Engineer: The target is a winged helix-turn-helix transcriptional regulator from Actinoplanes.

Target sequence: MHDVRVVTEPPTRAIAAISGRWVLQILWVVLHSGGMRFTEIQRRIPGISPPMLSGRLRRLEEDGLLTRVQHAGAPPRVEYSPTPLAEQLRPLLDELGRWSRDHFDPPPGG

Starting minibinder sequence: MSEEEIEEAFDRIDAIYDRLNDEWDEVEKLRGEGDEEVNRRLREIERRMYELEPVARELEREKEELEEREEQ

Predicted starting complex, target first:
């Protein structure tokens, strides 16, 4: 009896959620900093335009990876925070970082 | 500019971005009632976001310069 689970199809929903220019960079920045304001995120991602950042943040919120937290004030302040679902991606992103360093910036003699 | 003035200016810029994002969500809810007009209003919001970008970049340069002077 073979109890083999064969995964031959790509995880299309997961790929769609993290695909796209700037998405992984945004997730990286927010996961490593906690709640961040719009300009704080933009400063950490050189080259992203404000409309592009706005659209990516909106999509990430729709996909359940970021949450918009509004704090009282005059005017109200908005911060973008990772959700528990996004926190589950942290080990994957850490592994991507290690893989990237190993292949693009390998240590000498290595 | 002083550090306090720079931070207050960032707060004001972020408040504008926050309002523009809220306006986007409100306009998008009107989709299906006249998508051409919705798209025109969304483009106007994008234009307003682009107009803030040089201001934010200048503030970042001012912040970096202040930090360098304080390191000397």
């Amino acid at each position: 009896m073979h109890d083999v689970r064969v995964v031959t199809e790509p995880p299309t929903r997961a790929i769609a959620a993290i695909s796209g220019r700037w998405v992984l960079q945004i997730l990286w920045v927010v996961l490593h900093s906690g709640g961040m304001r719009f300009t704080e995120i933009q400063r950490r991602i050189p080259g992203i335009s404000p409309p592009m950042l706005s659209g990516r943040l909106r999509r990430l919120e729709e996909d359940g990876l970021l949450t918009r937290v509004q704090h009282a004030g005059a005017p109200p302040r908005v911060e973008y925070s990772p959700t528990p679902l996004a926190e589950q991606l942290r080990p994957l992103l850490d592994e991507l970082g290690r893989w990237s360093r190993d292949h693009f910036d390998p240590p000498p003699g290595g | 500019m002083s550090e306090e003035e720079i931070e207050e200016a960032f707060d004001r810029i972020d408040a504008i971005y926050d309002r523009l994002n809220d306006e986007w969500d409100e306009v998008e809810k009107l989709r299906g009632e006249g998508d051409e007009e919705v798209n025109r209003r969304l483009r106007e919001i994008e234009r307003r976001m682009y107009e803030l970008e040089p201001v934010a970049r200048e503030l970042e340069r001012e912040k970096e310069e202040l930090e360098e002077r304080e390191e000397q």

Analyst: All structures here are computed, so every effect on binding is a prediction rather than a measurement.

Engineer: Suppose D11N and Y17F go into the binder's first helix. D11 forms salt bridges with target R37 and R77, and Y17 rests against target F38, T39 and P50. What happens to binding?

Analyst: It is predicted to weaken sharply, so the starting design remains the parent sequence. N11 has only a hydrogen bond to target R37, and F17 keeps F38 and P50 but loses T39. Binder E7 picks up both arginines, apparently without making up the difference. The missing charge, the missing hydroxyl or both could be responsible.

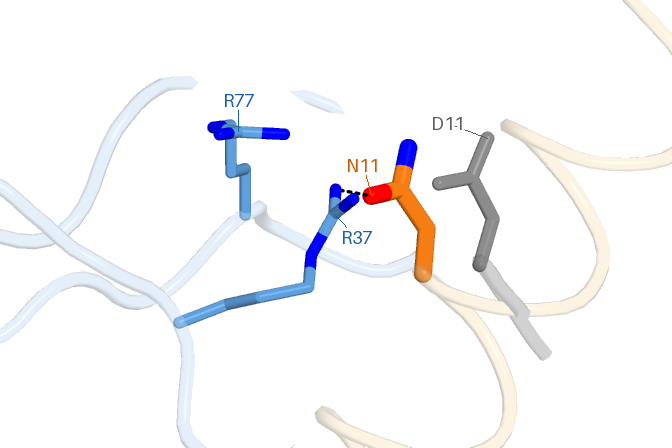
Binder swap D11N near target R37 and R77, with the old side chain gray, the new one orange and target residues blue. Each close-up shows one of several predicted models, with close polar atoms joined by dashes; a bond that most other predictions lack is treated as absent in the text.

Engineer: Binder N21, in the same helix, hydrogen-bonds to target S54 and R58. Would N21S disrupt binding?

Analyst: No, predicted binding looks undisturbed, though the swap isn't kept. The shorter serine only grazes those residues, while binder E7 pairs with target R37 and binder R12 meets target P75. The asparagine's hydrogen bonds seem dispensable.

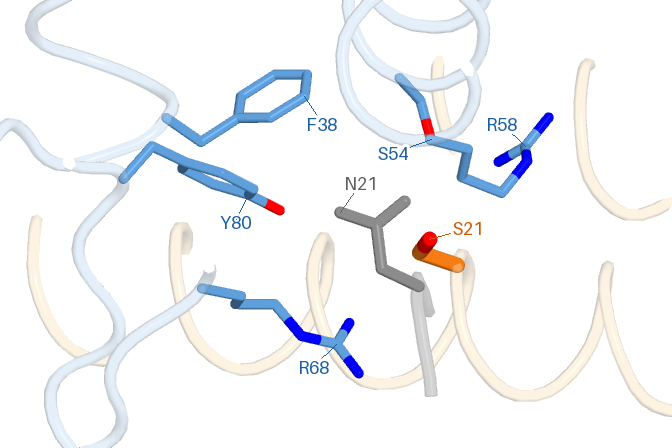
Binder swap N21S, with target S54, R58 and their neighbors.

Engineer: With D11N alone, replacing the aspartate that pairs with target R37 and R77, would the binder hold on more firmly?

Analyst: No, less firmly in the prediction. N11 hydrogen-bonds to target R37 and touches P75 and R77, but a neutral amide probably can't replace a negative charge beside two arginines. The loss is smaller than in the double mutant, suggesting that Y17F adds harm of its own there.

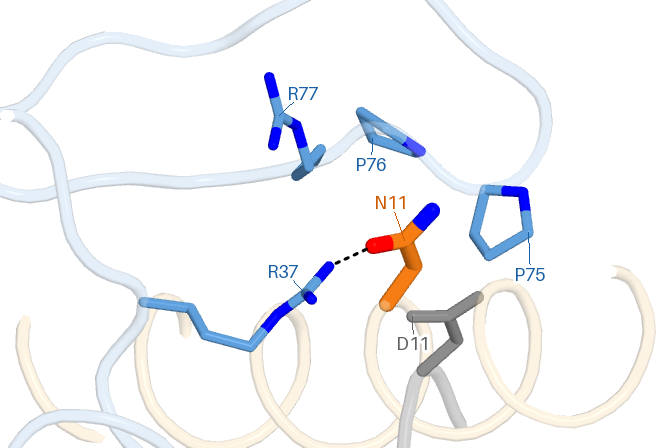
Binder swap D11N among target R37, P75, P76 and R77.

Engineer: In the binder's second helix, E53 lies against target P50. Is the E53P mutant an improvement over the parent sequence?

Analyst: No, it's a predicted step backward. P53 still touches target P50, so the contacts don't explain it. Proline lacks the backbone hydrogen that helical bonding needs, and it may distort this helix.

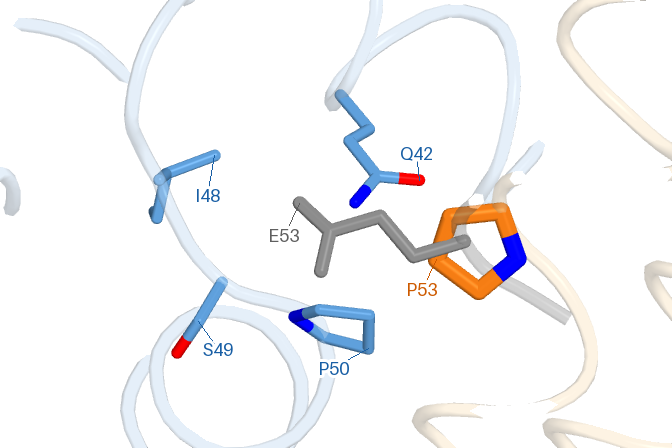
Binder swap E53P beside target Q42, S49 and P50.

Engineer: Binder D14, in the first helix, touches target R37 and T39 and hydrogen-bonds to both the backbone and side chain of T39. Quick check on D14Y: gain, loss, or wash?

Analyst: A large predicted loss. No reliable bound arrangement emerges, so there are no new contacts to read. A bulky ring probably can't fit where the small carboxylate meets target T39.

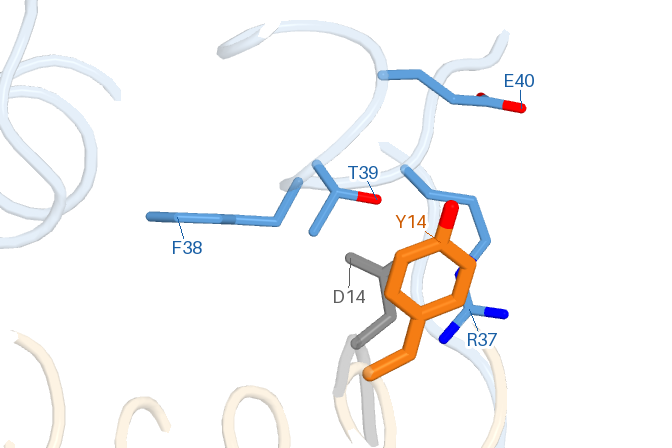
The D14Y mutant laid onto the parent sequence's pose, with target R37, F38, T39 and E40.

Engineer: Suppose the binder takes Y17T and E60L. Y17 contacts target F38, T39 and P50, while E60, in the second helix, forms a salt bridge with target R43. What happens?

Analyst: Binding is expected to become much weaker, and the mutant's placement is uncertain. Threonine offers far less surface than an aromatic ring, and leucine can't pair with arginine's charge. Either could matter, and their effects can't be separated here.

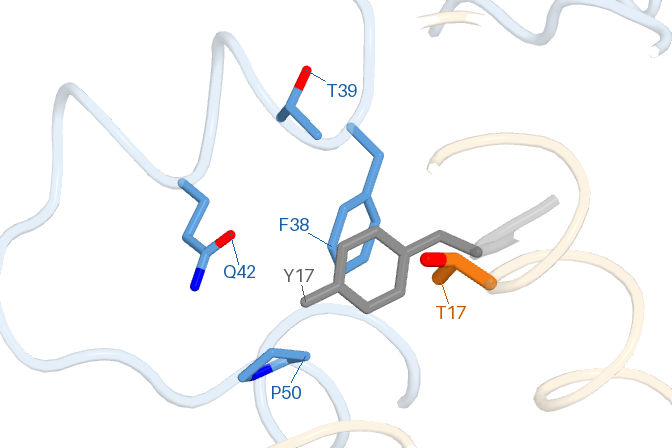
Binder swap Y17T near target F38, T39, Q42 and P50.

Engineer: Would D14H, replacing the binder aspartate that hydrogen-bonds to target T39, disrupt binding?

Analyst: Yes, predicted binding is severely disrupted, with no trustworthy model of the complex. Histidine can form hydrogen bonds, but it is larger and mostly neutral, so it likely imitates aspartate poorly.

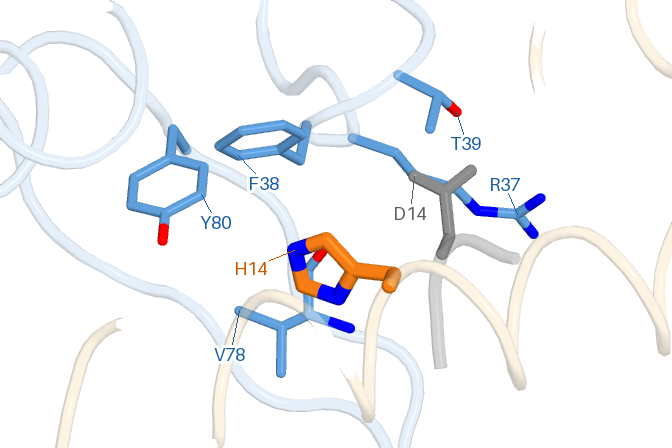
Binder swap D14H, with target R37, F38, T39 and V78.

Engineer: D14E keeps the negative charge next to target R37 and T39. Would that mutant hold on more firmly?

Analyst: No, it is predicted to hold far less firmly, and its position on the target is unresolved. Charge alone appears insufficient. The extra methylene may put the carboxylate out of register with its partners.

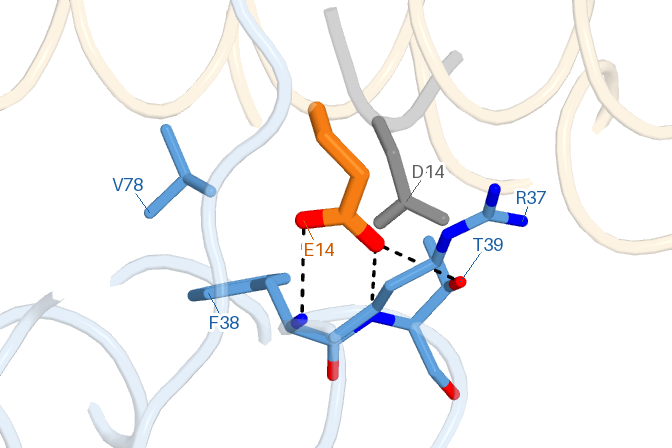
Binder swap D14E beside target R37, F38, T39 and V78.

Engineer: Binder D18, in the first helix, forms a salt bridge with target R37 and touches V78. Is D18A an improvement?

Analyst: Yes, a predicted improvement, and this mutant becomes the parent sequence. A18 nestles against target R68 and V78. Binder E7 pairs with target R37, and binder D11 and R12 add contact with target R77 and P75, respectively. A small nonpolar group probably suits the valine better than a carboxylate does, while other acids satisfy R37.

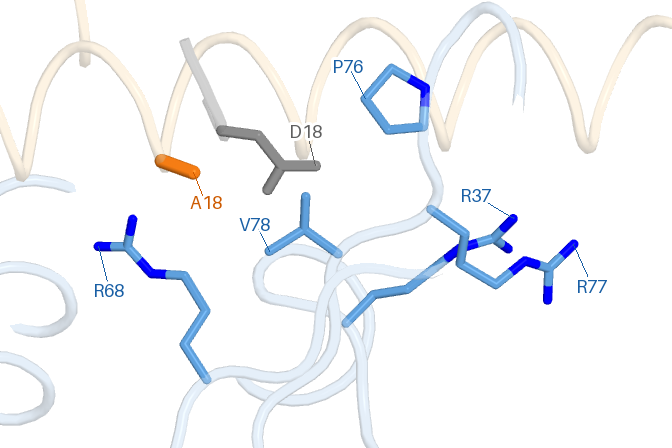
Binder swap D18A among target R37, R68 and V78.

Engineer: In this parent sequence, binder D14 has a salt bridge to target R37 as well as its bonds to T39. D14G: gain, loss, or wash?

Analyst: A predicted loss. Glycine makes none of those bonds and only brushes target V78. Binder Y17 also loses its packing against target T39, as does binder E60 against target R43. Since removing the side chain hurts too, crowding is unlikely to be the whole story at this position.

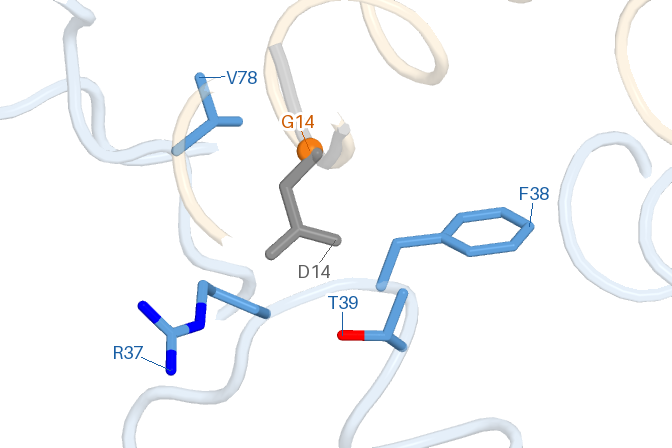
Binder swap D14G near target R37, T39 and V78.

Engineer: Suppose F10L is introduced in the binder's first helix, where the phenylalanine leans on target R37 and T39. What happens to binding?

Analyst: Little change is predicted, and the parent sequence keeps F10. Leucine retains only the T39 contact. Binder E60 gains a hydrogen bond to target T39, while binder K63 comes near the similarly charged target R37. An aromatic ring seems optional here.

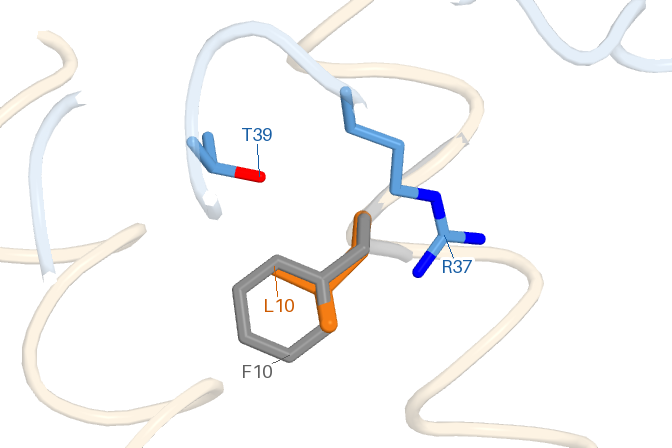
Binder swap F10L, with target R37 and T39.

Engineer: Would D14E together with N21F disrupt binding? Binder D14 engages target R37 and T39, while binder N21 hydrogen-bonds to target S54 and touches R58.

Analyst: Yes, heavily, according to the prediction. E14 hydrogen-bonds to target F38 and T39 but lacks the R37 salt bridge. F21 reaches target F38, S54, L57, R68 and Y80, while binder Y17 loses target P50. The earlier D14E result makes that swap a likely contributor, but N21F's own effect is unknown despite its broad contact.

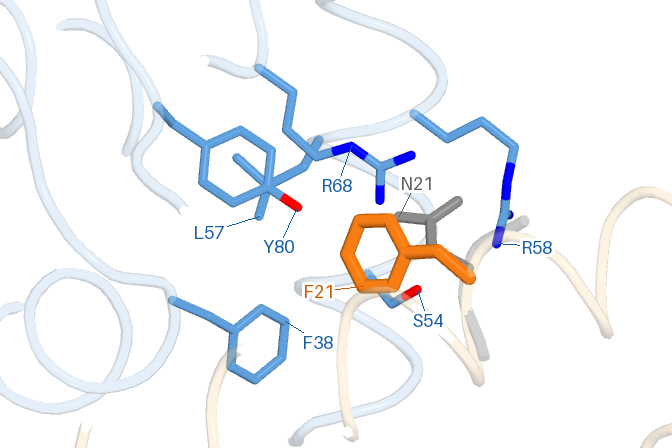
Binder swap N21F among target F38, S54, L57, R68 and Y80.

Engineer: Binder A15, in the first helix, only skims target P76 and V78, and binder N21 meets target S54 and R58. With A15L and N21S, would the binder hold on more firmly?

Analyst: Yes, more firmly in the prediction, and both swaps join the parent sequence. L15 rests on target P76, and S21 hydrogen-bonds to target R58. Binder E8 now touches target P75, and the backbone of binder A18 bonds to target R68. Leucine plausibly fills space beside the proline loop. N21S alone is neutral in the starting design, but A15L is never isolated, so the credit belongs to the pair.

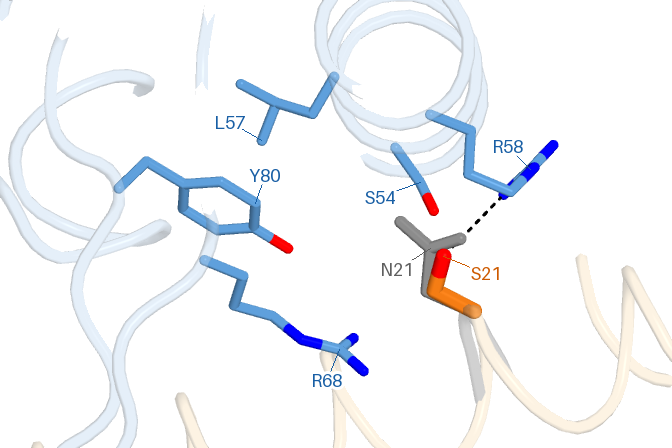
Binder swap N21S beside target S54, R58 and R68.

Engineer: In the binder's first helix, R12 touches target P75 and D22 forms a salt bridge with target R68. Is the mutant with R12V and D22Y an improvement?

Analyst: No, it's a computed step backward. V12 still meets target P75, but Y22 finds no lasting partner, and binder S21 loses its hydrogen bond to target R58. The lost salt bridge is a plausible cause, though valine's poor fit in helices could also contribute.

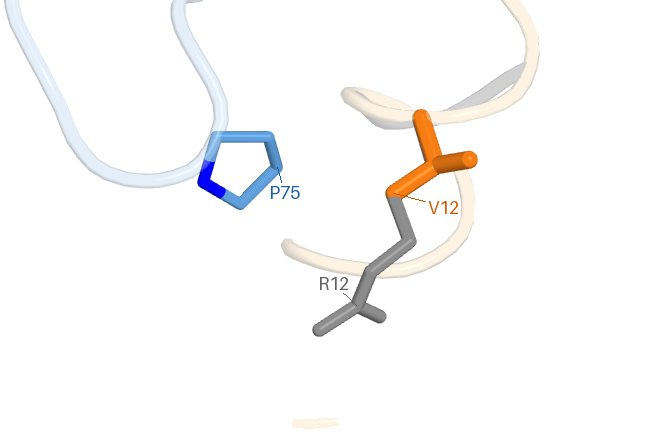
Binder swap R12V next to target P75.

Engineer: Binder D14 bonds with target R37 and T39, and binder E53 now hydrogen-bonds to target Q42 besides touching P50. D14H with E53I: gain, loss, or wash?

Analyst: A predicted loss. H14 contacts target R37, F38 and T39 and bonds to the T39 side chain, but the backbone bond and salt bridge are gone. I53 keeps target P50 without the Q42 bond. Binder F10 also leaves target T39, and binder E7 loses a backbone hydrogen bond with target R37. This fits the sensitivity of position 14, although E53I may share the blame.

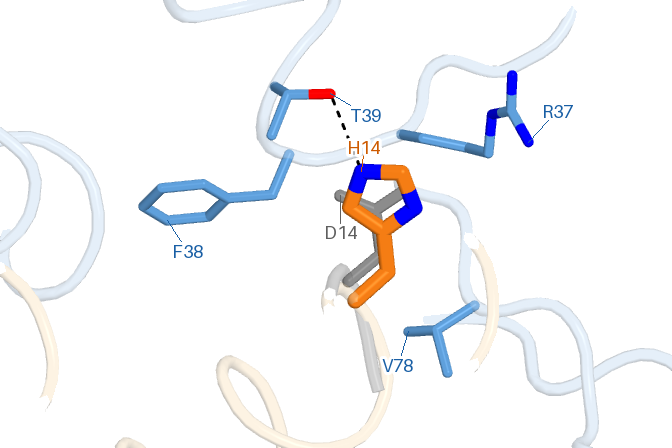
Binder swap D14H near target R37, F38 and T39.

Engineer: Suppose E46M goes into the binder's second helix, where the glutamate lies against target P51. What happens?

Analyst: Predicted binding hardly changes, so the swap isn't carried forward. Methionine touches the same proline, suggesting that this contact doesn't depend on charge.

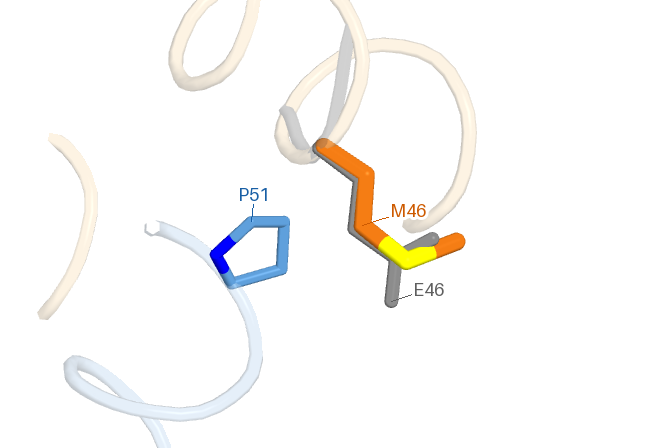
Binder swap E46M beside target P51.

Engineer: Would E46D with E53A disrupt binding? Binder E46 touches target P51, and binder E53 meets target Q42 and P50.

Analyst: No, modelled binding looks undisturbed, and the parent sequence stays. D46 still reaches target P51, while A53 gives up the Q42 bond and scarcely reaches P50. Neither glutamate seems essential, which supports the idea that E53P hurts through its effect on the backbone.

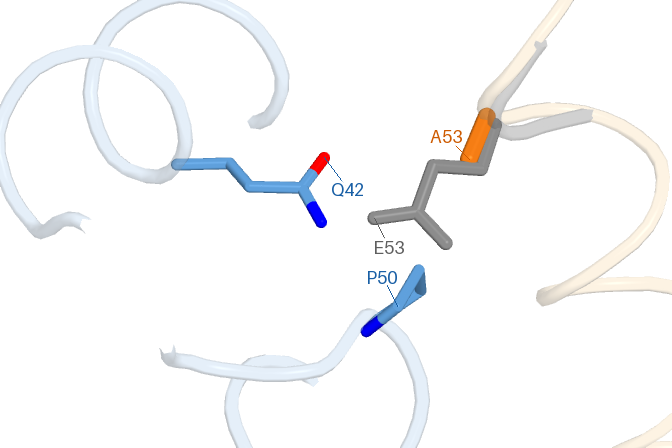
Binder swap E53A, with target Q42 and P50.

Engineer: Which design comes out best overall?

Analyst: The one carrying A15L, D18A and N21S. It is predicted to bind far better than the starting design, and its interface is modelled with confidence.

Final sequence: MSEEEIEEAFDRIDLIYARLSDEWDEVEKLRGEGDEEVNRRLREIERRMYELEPVARELEREKEELEEREEQ

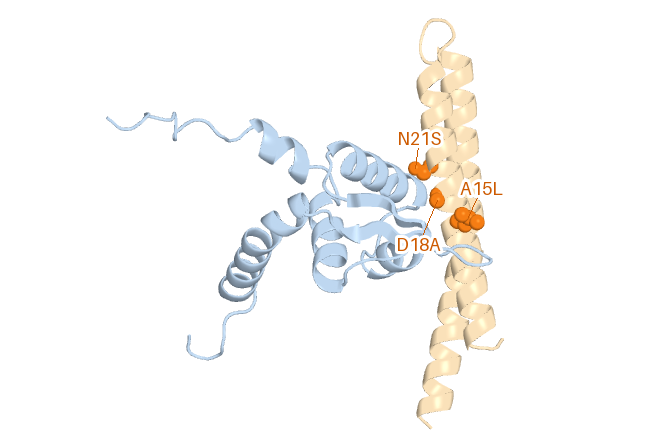
The whole final complex, with the target pale blue, the binder pale orange and the side chains from A15L, D18A and N21S as orange spheres.

Engineer: So what does this target want from a binder?

Analyst: The predictions favor well-placed acids along the first helix, facing the target's arginines. The clearest case is binder D14, which bonds to target T39 and pairs with R37. Every mutant replacing it fares worse, even with glutamate. Binder D11 is favored beside target R37 and R77. Evidence from paired swaps also supports keeping binder Y17 against target F38 and P50 and, more tentatively, binder D22 and E60 opposite target R68 and R43.

Near target V78 and P76, the predictions lean nonpolar: alanine at binder position 18, and leucine at 15 in combination with serine at 21. Binder positions 10, 46 and 53 look more forgiving, accepting leucine, methionine or aspartate, and alanine, respectively. The predictions argue against changing D14, neutralizing D11 or putting proline at 53 in the second helix.